# Fitting a nanobody to a pyridoxamine 5'-phosphate oxidase domain protein

The target, a pyridoxamine 5'-phosphate oxidase N-terminal domain-containing protein: MDKITDDVKKVLEKIQWGSVATASKDGVPNVSPKGSFRIVDEQTIRFADIFSEHTRKNLMENPRVAIDIVDAETASGYQLKGTATLADSGPEFEAAKEELAGMGFPSPKNLVTVTVTEVYSMKPEGG

The starting nanobody: DVQLVESGGGLVQAGGSLRLSCAASGFTFSLYDMYWGRQAPGKGREWVSGIYIVVGYKAYASSVKGRFTISRDNAKNTLYLQMNNLKPEDTALYYCAKLREGANWLENFLEDLYWGQGTQVTVSS

Structure prediction before any mutation:
Amino acid sequence: MDKITDDVKKVLEKIQWGSVATASKDGVPNVSPKGSFRIVDEQTIRFADIFSEHTRKNLMENPRVAIDIVDAETASGYQLKGTATLADSGPEFEAAKEELAGMGFPSPKNLVTVTVTEVYSMKPEGG
Amino acid sequence: DVQLVESGGGLVQAGGSLRLSCAASGFTFSLYDMYWGRQAPGKGREWVSGIYIVVGYKAYASSVKGRFTISRDNAKNTLYLQMNNLKPEDTALYYCAKLREGANWLENFLEDLYWGQGTQVTVSS
């Protein structure tokens, strides 16, 4: 299983928003922006789902997820693939809810924890 | 390299208006969420408003909602705060901010911000 390297962390620390792709059980895709990424450990990344109905609906029936993080200044970045679990309660959820409230955001629908299995570099060729 | 320089503060009577500006440099302004915060005398710093690049979301602390408006001009690398119907309670040093490099905002949001130098707003009765 691939790991979240220091290079991936550097991109996440620089960018504020990435894209999260999910799909229904029948493969109908959804992509939405998320801005609350946190690396928990070398294989675990977390984000809050605040505004998207389709992200939550898809993950309830299909745990597969892809996350795209791209640094527009360097035209490079990473795709992280894995499986997600959802939480709508507990100390980590409540902490995220409190931090989001401090930024003026409503309560998240879920705190989404992703176990990463694949990491792909998207650096420009020839660069 | 990151530089945030606030201006537009001053003395104003209650009910009056001010427009604050924040000139930004040292980073690609259009790619970052931006924030206003303030610190009243004898108190800690508090978040006032945020403008988020994705979805066009603007957020306000409950104490200023309906009176303050955050905006930005990406061509001028400038963040604004229009403050209307000012109250004595709005007296504070006002700062603009961005998430500092290496920060994870899900933990300690206010402690993870890079703050400018501030501009003083004083609202008299």
């Amino acid at each position: 299983m691939d790991k979240i390297t220091d290079d991936v962390k550097k991109v996440l620390e620089k960018i504020q928003w990435g894209s999260v792709a999910t799909a229904s059980k029948d493969g109908v895709p959804n992509v939405s922006p998320k801005g609350s990424f946190r690396i928990v450990d070398e294989q675990t990344i977390r984000f809050a789902d605040i505004f998207s109905e389709h992200t939550r609906k898809n993950l309830m029936e299909n745990p597969r997820v892809a996350i795209d993080i791209v640094d527009a200044e360097t035209a490079s970045g990473y795709q992280l693939k894995g499986t997600a679990t959802l939480a709508d309660s507990g100390p980590e959820f409540e902490a995220a809810k409190e931090e989001l409230a401090g930024m003026g955001f409503p309560s998240p629908k879920n705190l989404v924890t992703v176990t990463v299995t694949e990491v792909y570099s998207m650096k420009p060729e020839g660069g | 390299d990151v530089q945030l320089v606030e201006s537009g503060g001053g003395l104003v009577q209650a009910g009056g208006s001010l427009r604050l500006s924040c000139a930004a440099s040292g980073f690609t302004f259009s790619l970052y969420d931006m924030y206003w915060g303030r610190q009243a005398p004898g108190k800690g710093r508090e978040w006032v408003s945020g403008i988020y690049i994705v979805v066009g979301y603007k957020a306000y602390a409950s104490s200023v909602k309906g009176r303050f408006t955050i905006s930005r001009d990406n061509a001028k690398n400038t963040l604004y705060l229009q403050m209307n119907n000012l109250k004595p309670e709005d007296t504070a040093l006002y700062y603009c901010a961005k998430l500092r490099e290496g920060a994870n905002w899900l933990e300690n949001f206010l402690e993870d911000l890079y703050w400018g130098q501030g501009t003083q707003v004083t609202v008299s009765s």

The target site combines helices (including Leu12 to Lys14, Glu99 and Met103), strands (including Pro33 and Arg38) and loops bearing Gln16, Trp17, Phe51 and Phe105. Numbering runs sequentially along each chain, and all mutations are in the binder. Every structure and binding effect here is predicted rather than measured.

## The binder's CDR loops

Is Asp33Gly/Tyr57Arg, in CDR1 and CDR2, bad news for predicted binding? The starting design has no reliable placement on the target, so its contacts are unknown.

Yes, predicted binding falls. This candidate cannot be placed either, so contacts offer no explanation.

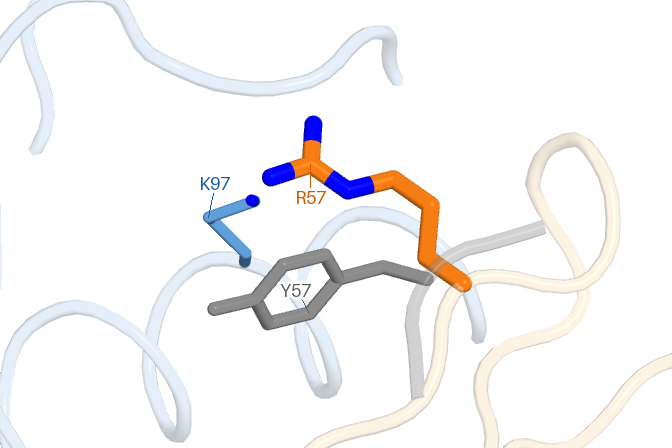
Tyr57Arg near target Lys97, with the old binder laid onto the new pose, the old side chain gray, the new one orange and the target blue. Throughout, dashed lines are the polar contacts of just the one model drawn; the text counts only contacts that most of the models share.

What does Gly102Lys/Phe109Met do to computed affinity? It adds a charge and removes a ring at CDR3 positions with no known partners.

It lowers predicted affinity. The binding geometry stays uncertain, and the start remains the current lead.

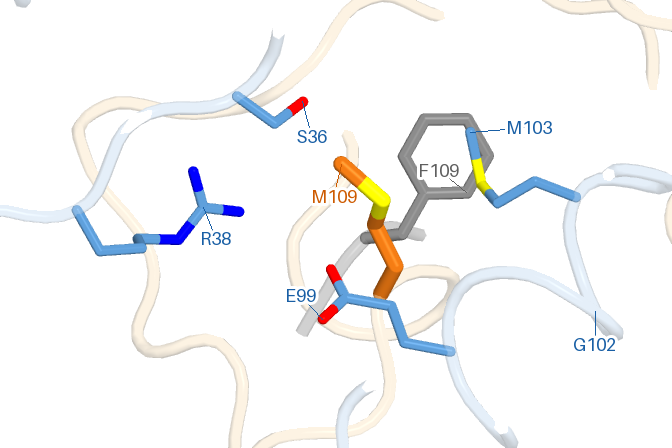
Phe109Met with target Ser36, Arg38, Glu99 and Met103.

Is the target predicted to be bound less tightly after Val54Gly/Trp105Lys, which replaces CDR2 and CDR3 residues whose contacts are also unknown?

Yes, less tightly, by prediction. Losing hydrophobic surface may matter, but there is no dependable structure to check.

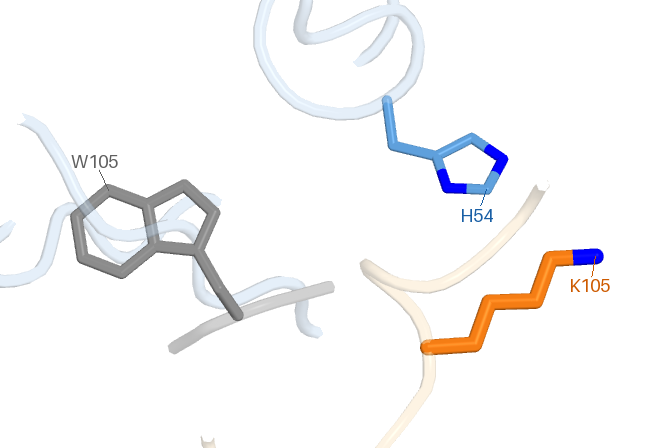
Trp105Lys near target His54, with the old binder laid onto the new pose.

Does Leu99Arg/Phe109Tyr raise modelled binding? Both original CDR3 side chains are nonpolar, with no assigned contacts.

It does in the prediction, and this candidate becomes the current lead. Arg99 hydrogen-bonds to target Gln16 and the backbone of Glu13 and Lys14. Tyr109 also bonds to target Gln16 and rests against Met103. Arginine suits the exposed carbonyls at a helix end and may anchor the loop, although neither mutation is tested alone.

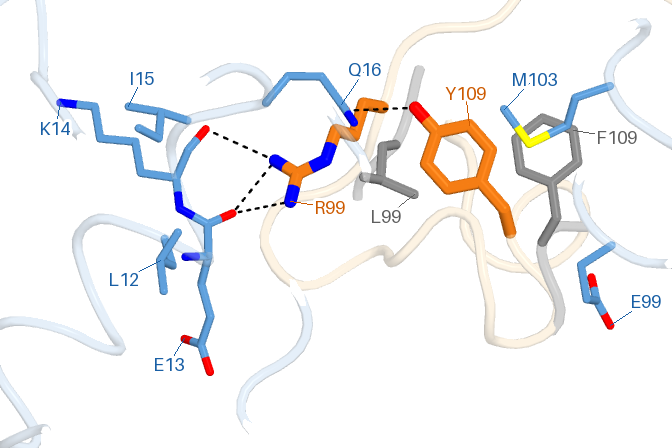
Leu99Arg/Phe109Tyr with target Leu12 to Gln16, Glu99 and Met103.

## Around target Trp17 and Pro33

Might Val54Gly/Asp112Asn be expected to bind more poorly? Val54 lies against target Trp17 and Pro33, while Asp112 in CDR3 has no lasting target contact.

Yes, far poorer binding is expected, and the candidate loses its defined placement. Lost valine packing or an indirect effect on CDR3 could be responsible.

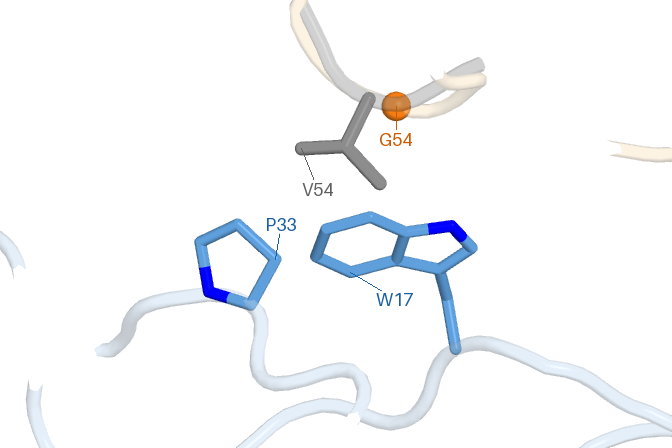
Val54Gly beside target Trp17 and Pro33, with the candidate laid onto the earlier pose.

Is Val54Gly/Lys58Leu bad news for modelled binding? It removes the same valine, now together with a CDR2 lysine that has no consistent target partner.

No, it is predicted to be good news, and both mutations are carried forward. Gly54 only grazes target Trp17 and Pro33, and Leu58 finds no steady partner. Binder Val55 gains contact with target Trp17 and Phe51, while binder Ile53 and Trp105 leave Trp17 and binder Asn104 loses its bond to target Phe37. Since the previous candidate shares Gly54, the accompanying mutations make the difference, presumably indirectly.

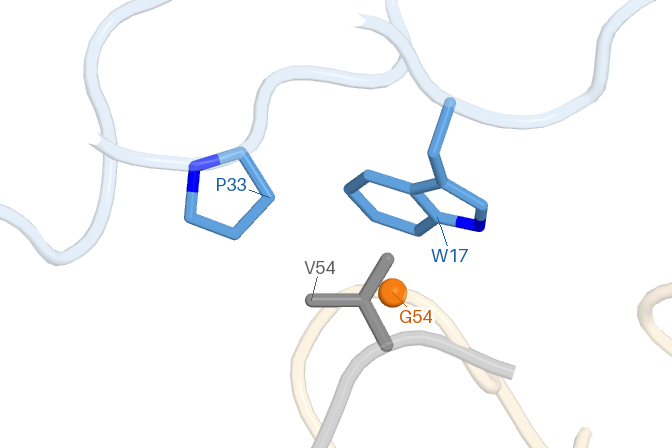
Val54Gly with target Trp17 and Pro33.

What does Gly54Ile/Tyr109Phe do to predicted affinity? In the current lead, Gly54 skims target Trp17 and Pro33, and Tyr109 leans on target Glu99 and Met103.

It lowers computed affinity. Ile54 fills in against Trp17 and Pro33, but Phe109 keeps only Met103. Binder Asp33 and Tyr52 lose their packing against target Trp17, and binder Leu31 leaves target Ala72. The missing hydroxyl may matter, or the pair may shift the binder's seating.

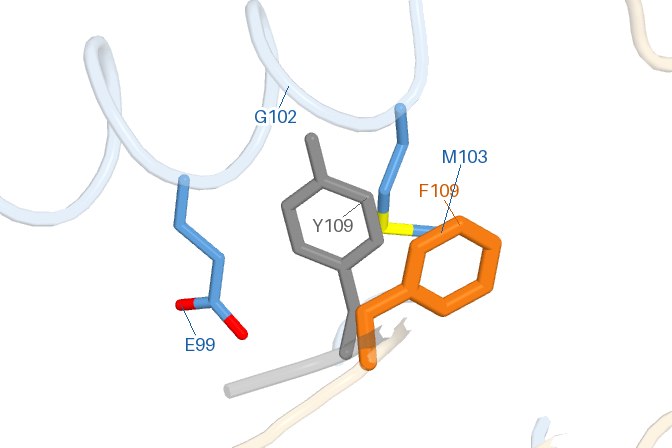
Tyr109Phe with target Glu99, Gly102 and Met103.

## Target Met103 and the edges of the site

Is the target expected to be bound less tightly after Ala59Phe/Trp105Met? Ala59 in CDR2 sits against target Gly104, while Trp105 brushes target Leu12, Glu13 and Phe37.

Yes, much less tightly in the prediction, with no trustworthy arrangement. Phenylalanine may crowd the target backbone, or CDR3 may need its tryptophan despite those light contacts.

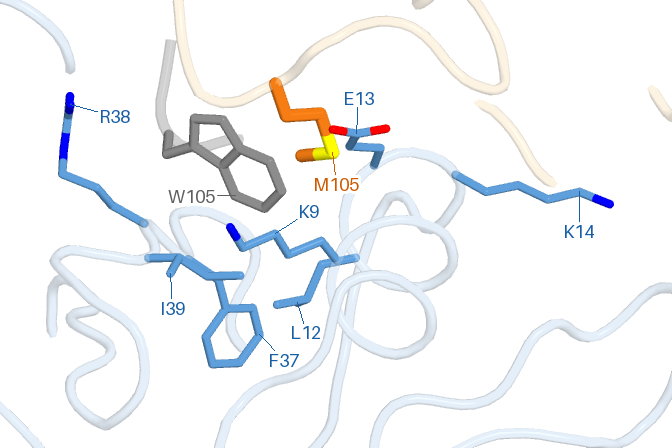
Trp105Met near target Leu12, Glu13 and Phe37, with the candidate laid onto the earlier pose.

Does Tyr52Trp/Tyr109Phe raise computed binding? Tyr52 in CDR2 touches target Trp17, Met103 and Phe105 and hydrogen-bonds to the Met103 backbone. Tyr109 meets target Glu99 and Met103.

It doesn't; predicted binding drops sharply. Trp52 keeps the same neighbours but loses the hydrogen bond. Phe109 touches Met103 and bonds through its own backbone to Glu99, while binder Leu31 leaves target Ala72. Both tyrosine hydroxyls are gone, suggesting that aromatic bulk alone is insufficient.

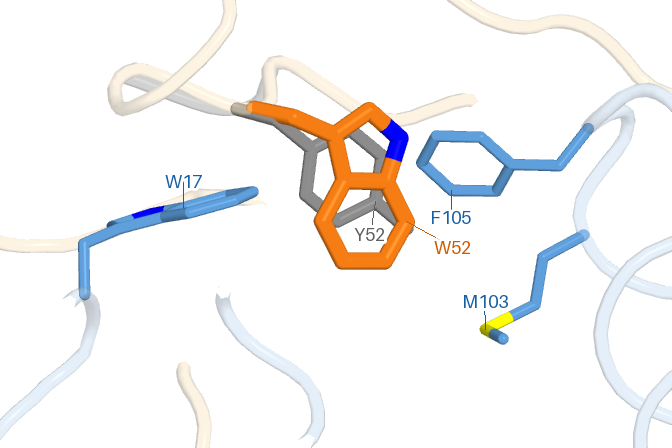
Tyr52Trp with target Trp17, Met103 and Phe105.

Might Leu31Pro/Ala103Trp be expected to bind more poorly? Leu31 in CDR1 contacts target Ala72 and Glu73, and Ala103 in CDR3 just reaches target Glu13.

Yes, much poorer binding is expected, and no clear complex emerges. Proline could distort CDR1, and tryptophan could be too large for its place in CDR3.

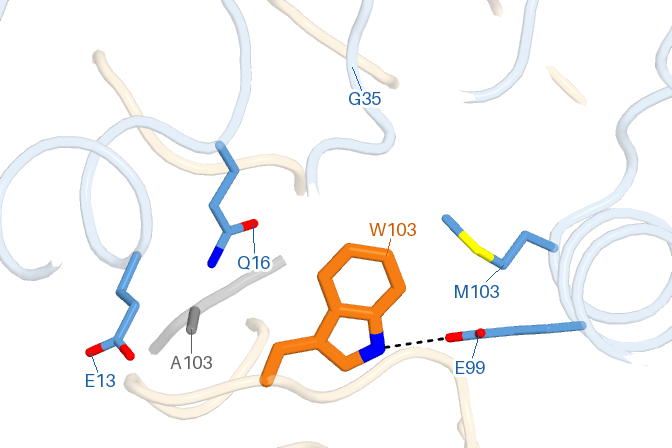
Ala103Trp with target Glu13, Gln16, Glu99 and Met103.

## CDR2 and the target's aromatic patch

Is Gly54Ile/Val55Ile bad news for modelled binding? Gly54 hardly reaches target Trp17 and Pro33, while Val55 lies against target Trp17 and Phe51.

No, predicted binding improves, making this the current lead. Both isoleucines contact Trp17 and Pro33, and Ile55 retains Phe51. Binder Arg99 gains hydrogen bonds to target Gln16 and the Leu12 backbone, and binder Asn104 regains the target Phe37 backbone. Larger branched side chains plausibly fill this hydrophobic patch better, though Ile54 is no guarantee, given its result alongside Phe109.

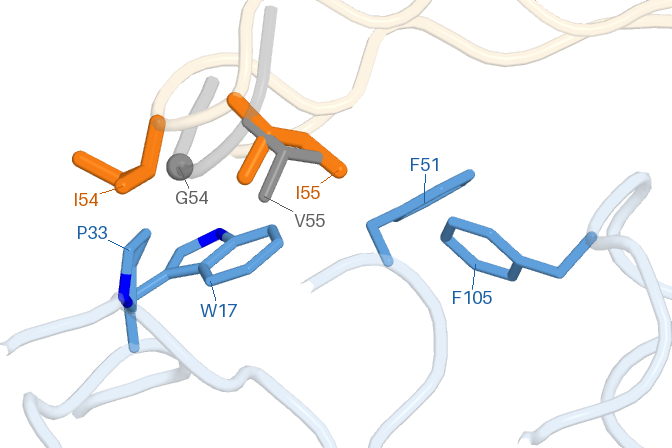
Gly54Ile/Val55Ile with target Trp17, Pro33, Phe51 and Phe105.

What does Tyr57Ser/Leu106Arg do to computed affinity? Tyr57 meets target Phe51 and Phe105 and hydrogen-bonds to the Gly104 backbone. Leu106 in CDR3 nestles against target Ser36, Ala96 and Leu100.

It greatly lowers predicted affinity and leaves the placement unresolved. Serine probably cannot replace the ring's packing, and arginine brings charge into a largely nonpolar spot.

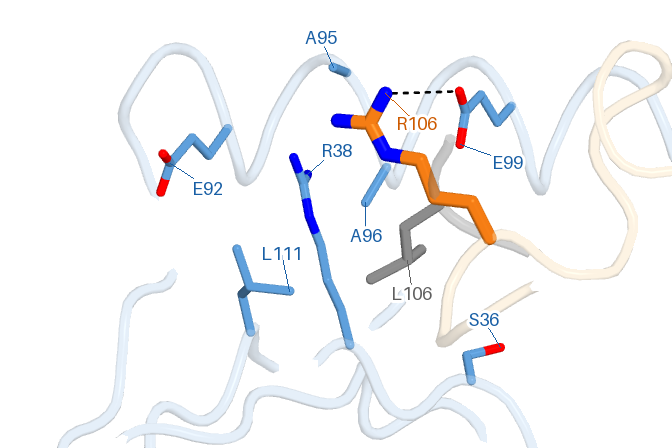
Leu106Arg with target Ser36, Arg38, Ala96 and Glu99.

Is the target predicted to be bound less tightly after Ile55Val/Glu101Tyr? Ile55 touches target Trp17, Pro33 and Phe51, and Glu101 in CDR3 lies along target Lys14.

Yes, far less tightly, according to a prediction that yields no settled geometry. Valine serves at position 55 in earlier leads, which casts suspicion on replacing an acid beside a lysine, but the effects are not separated.

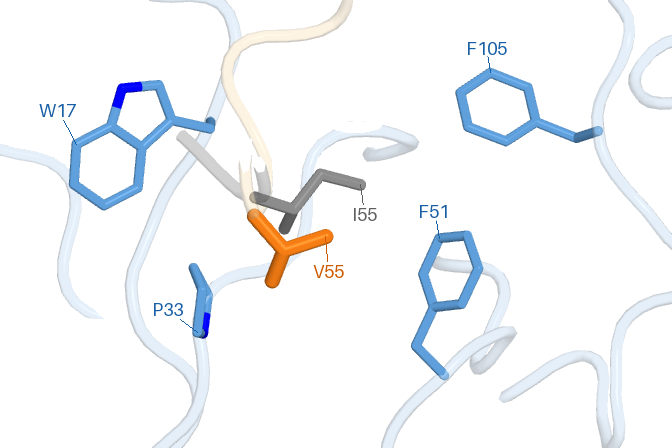
Ile55Val with target Trp17, Pro33, Phe51 and Phe105.

## CDR3 and the surface around target Gln16

Does Tyr52Gly/Arg99Met raise predicted binding? Tyr52 engages target Trp17, Met103 and Phe105, while Arg99 hydrogen-bonds to target Gln16 and the backbone from Leu12 to Ile15.

It doesn't; modelled binding falls steeply, and the candidate cannot be reliably positioned. Glycine has no ring and methionine cannot donate arginine's hydrogen bonds, so either loss could contribute.

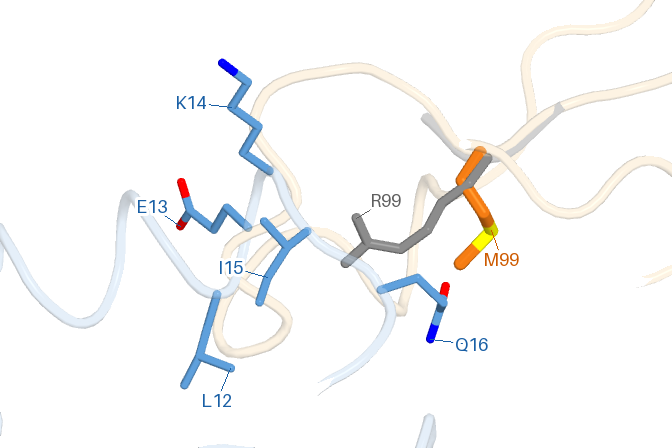
Arg99Met beside target Leu12 to Gln16, with the candidate laid onto the earlier pose.

Might Ile54Gly/Trp105Lys be expected to bind more poorly? Ile54 contacts target Trp17 and Pro33. In this lead, Trp105 hydrogen-bonds to target Gln16 and sits among Trp17, Gly35, Ser36, Leu100, Met103 and Phe105.

Yes, poorer binding is expected. Gly54 makes only glancing contact and Lys105 holds none steadily. Binder Arg99 loses its bonds to the target backbone from Leu12 to Lys14, although binder Tyr32 and Leu106 gain target Gln16 and Arg38, respectively. Lysine seems ill suited to this mostly nonpolar pocket.

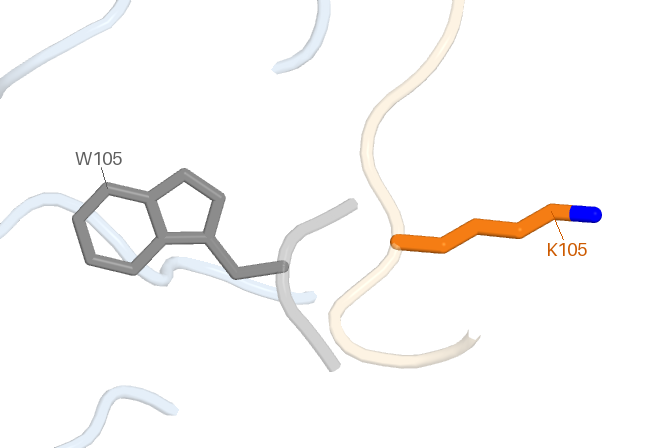
Trp105Lys, with the old binder laid onto the new pose and no target residue close enough to draw.

Is Asn104Arg/Trp105Val bad news for computed binding? Asn104 bonds to the target Phe37 backbone and touches Arg38, while Trp105 fills the pocket just described.

Yes, it is predicted to be very bad news. Arg104 merely grazes target Glu13, and Val105 has no stable partner. Binder Asp33 and Tyr52 lose target Trp17, though binder Leu106 gains target Arg38. Valine is probably too small for the pocket, and Arg38 may repel the new arginine.

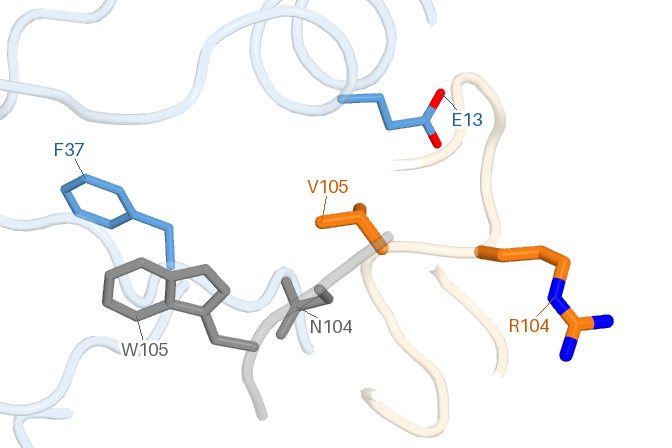
Asn104Arg/Trp105Val near target Glu13 and Phe37, with the old binder laid onto the new pose.

## The whole interface

The best candidate overall carries Val54Ile/Val55Ile/Lys58Leu/Leu99Arg/Phe109Tyr. It is predicted to bind far better than the start, with moderate confidence in its interface.

Its sequence: DVQLVESGGGLVQAGGSLRLSCAASGFTFSLYDMYWGRQAPGKGREWVSGIYIIIGYLAYASSVKGRFTISRDNAKNTLYLQMNNLKPEDTALYYCAKRREGANWLENYLEDLYWGQGTQVTVSS

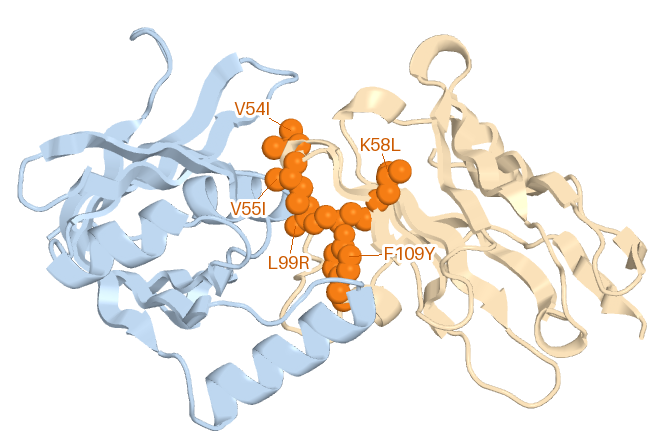
The whole final complex, with the target pale blue, the binder pale orange and side chains that differ from the start as orange spheres.

The predictions favor a hydrophobic CDR2 face against target Trp17, Pro33, Phe51 and Phe105. Paired isoleucines at binder positions 54 and 55 supply packing, while tyrosines at 52 and 57 add both rings and hydrogen bonds to the target backbone. In CDR1, Leu31 meets target Ala72 and Glu73, and Asp33 bonds to target Trp17.

In CDR3, they favor arginine at 99 to bond with the target backbone from Leu12 to Ile15, tryptophan at 105 and leucine at 106 to cover the surface near target Leu100, and tyrosine at 109 to link target Gln16 and Met103. Binder Glu101 and Asn104 provide polar support, and binder Glu107 forms a salt bridge with target Arg38.

They disfavor removing the tyrosine hydroxyls, replacing Trp105, adding positive charge at binder positions 102 or 104 to 106, placing bulky rings at 59, 101 or 103, and putting proline at 31. Because every candidate changes a pair of residues, each single-position preference remains an inference.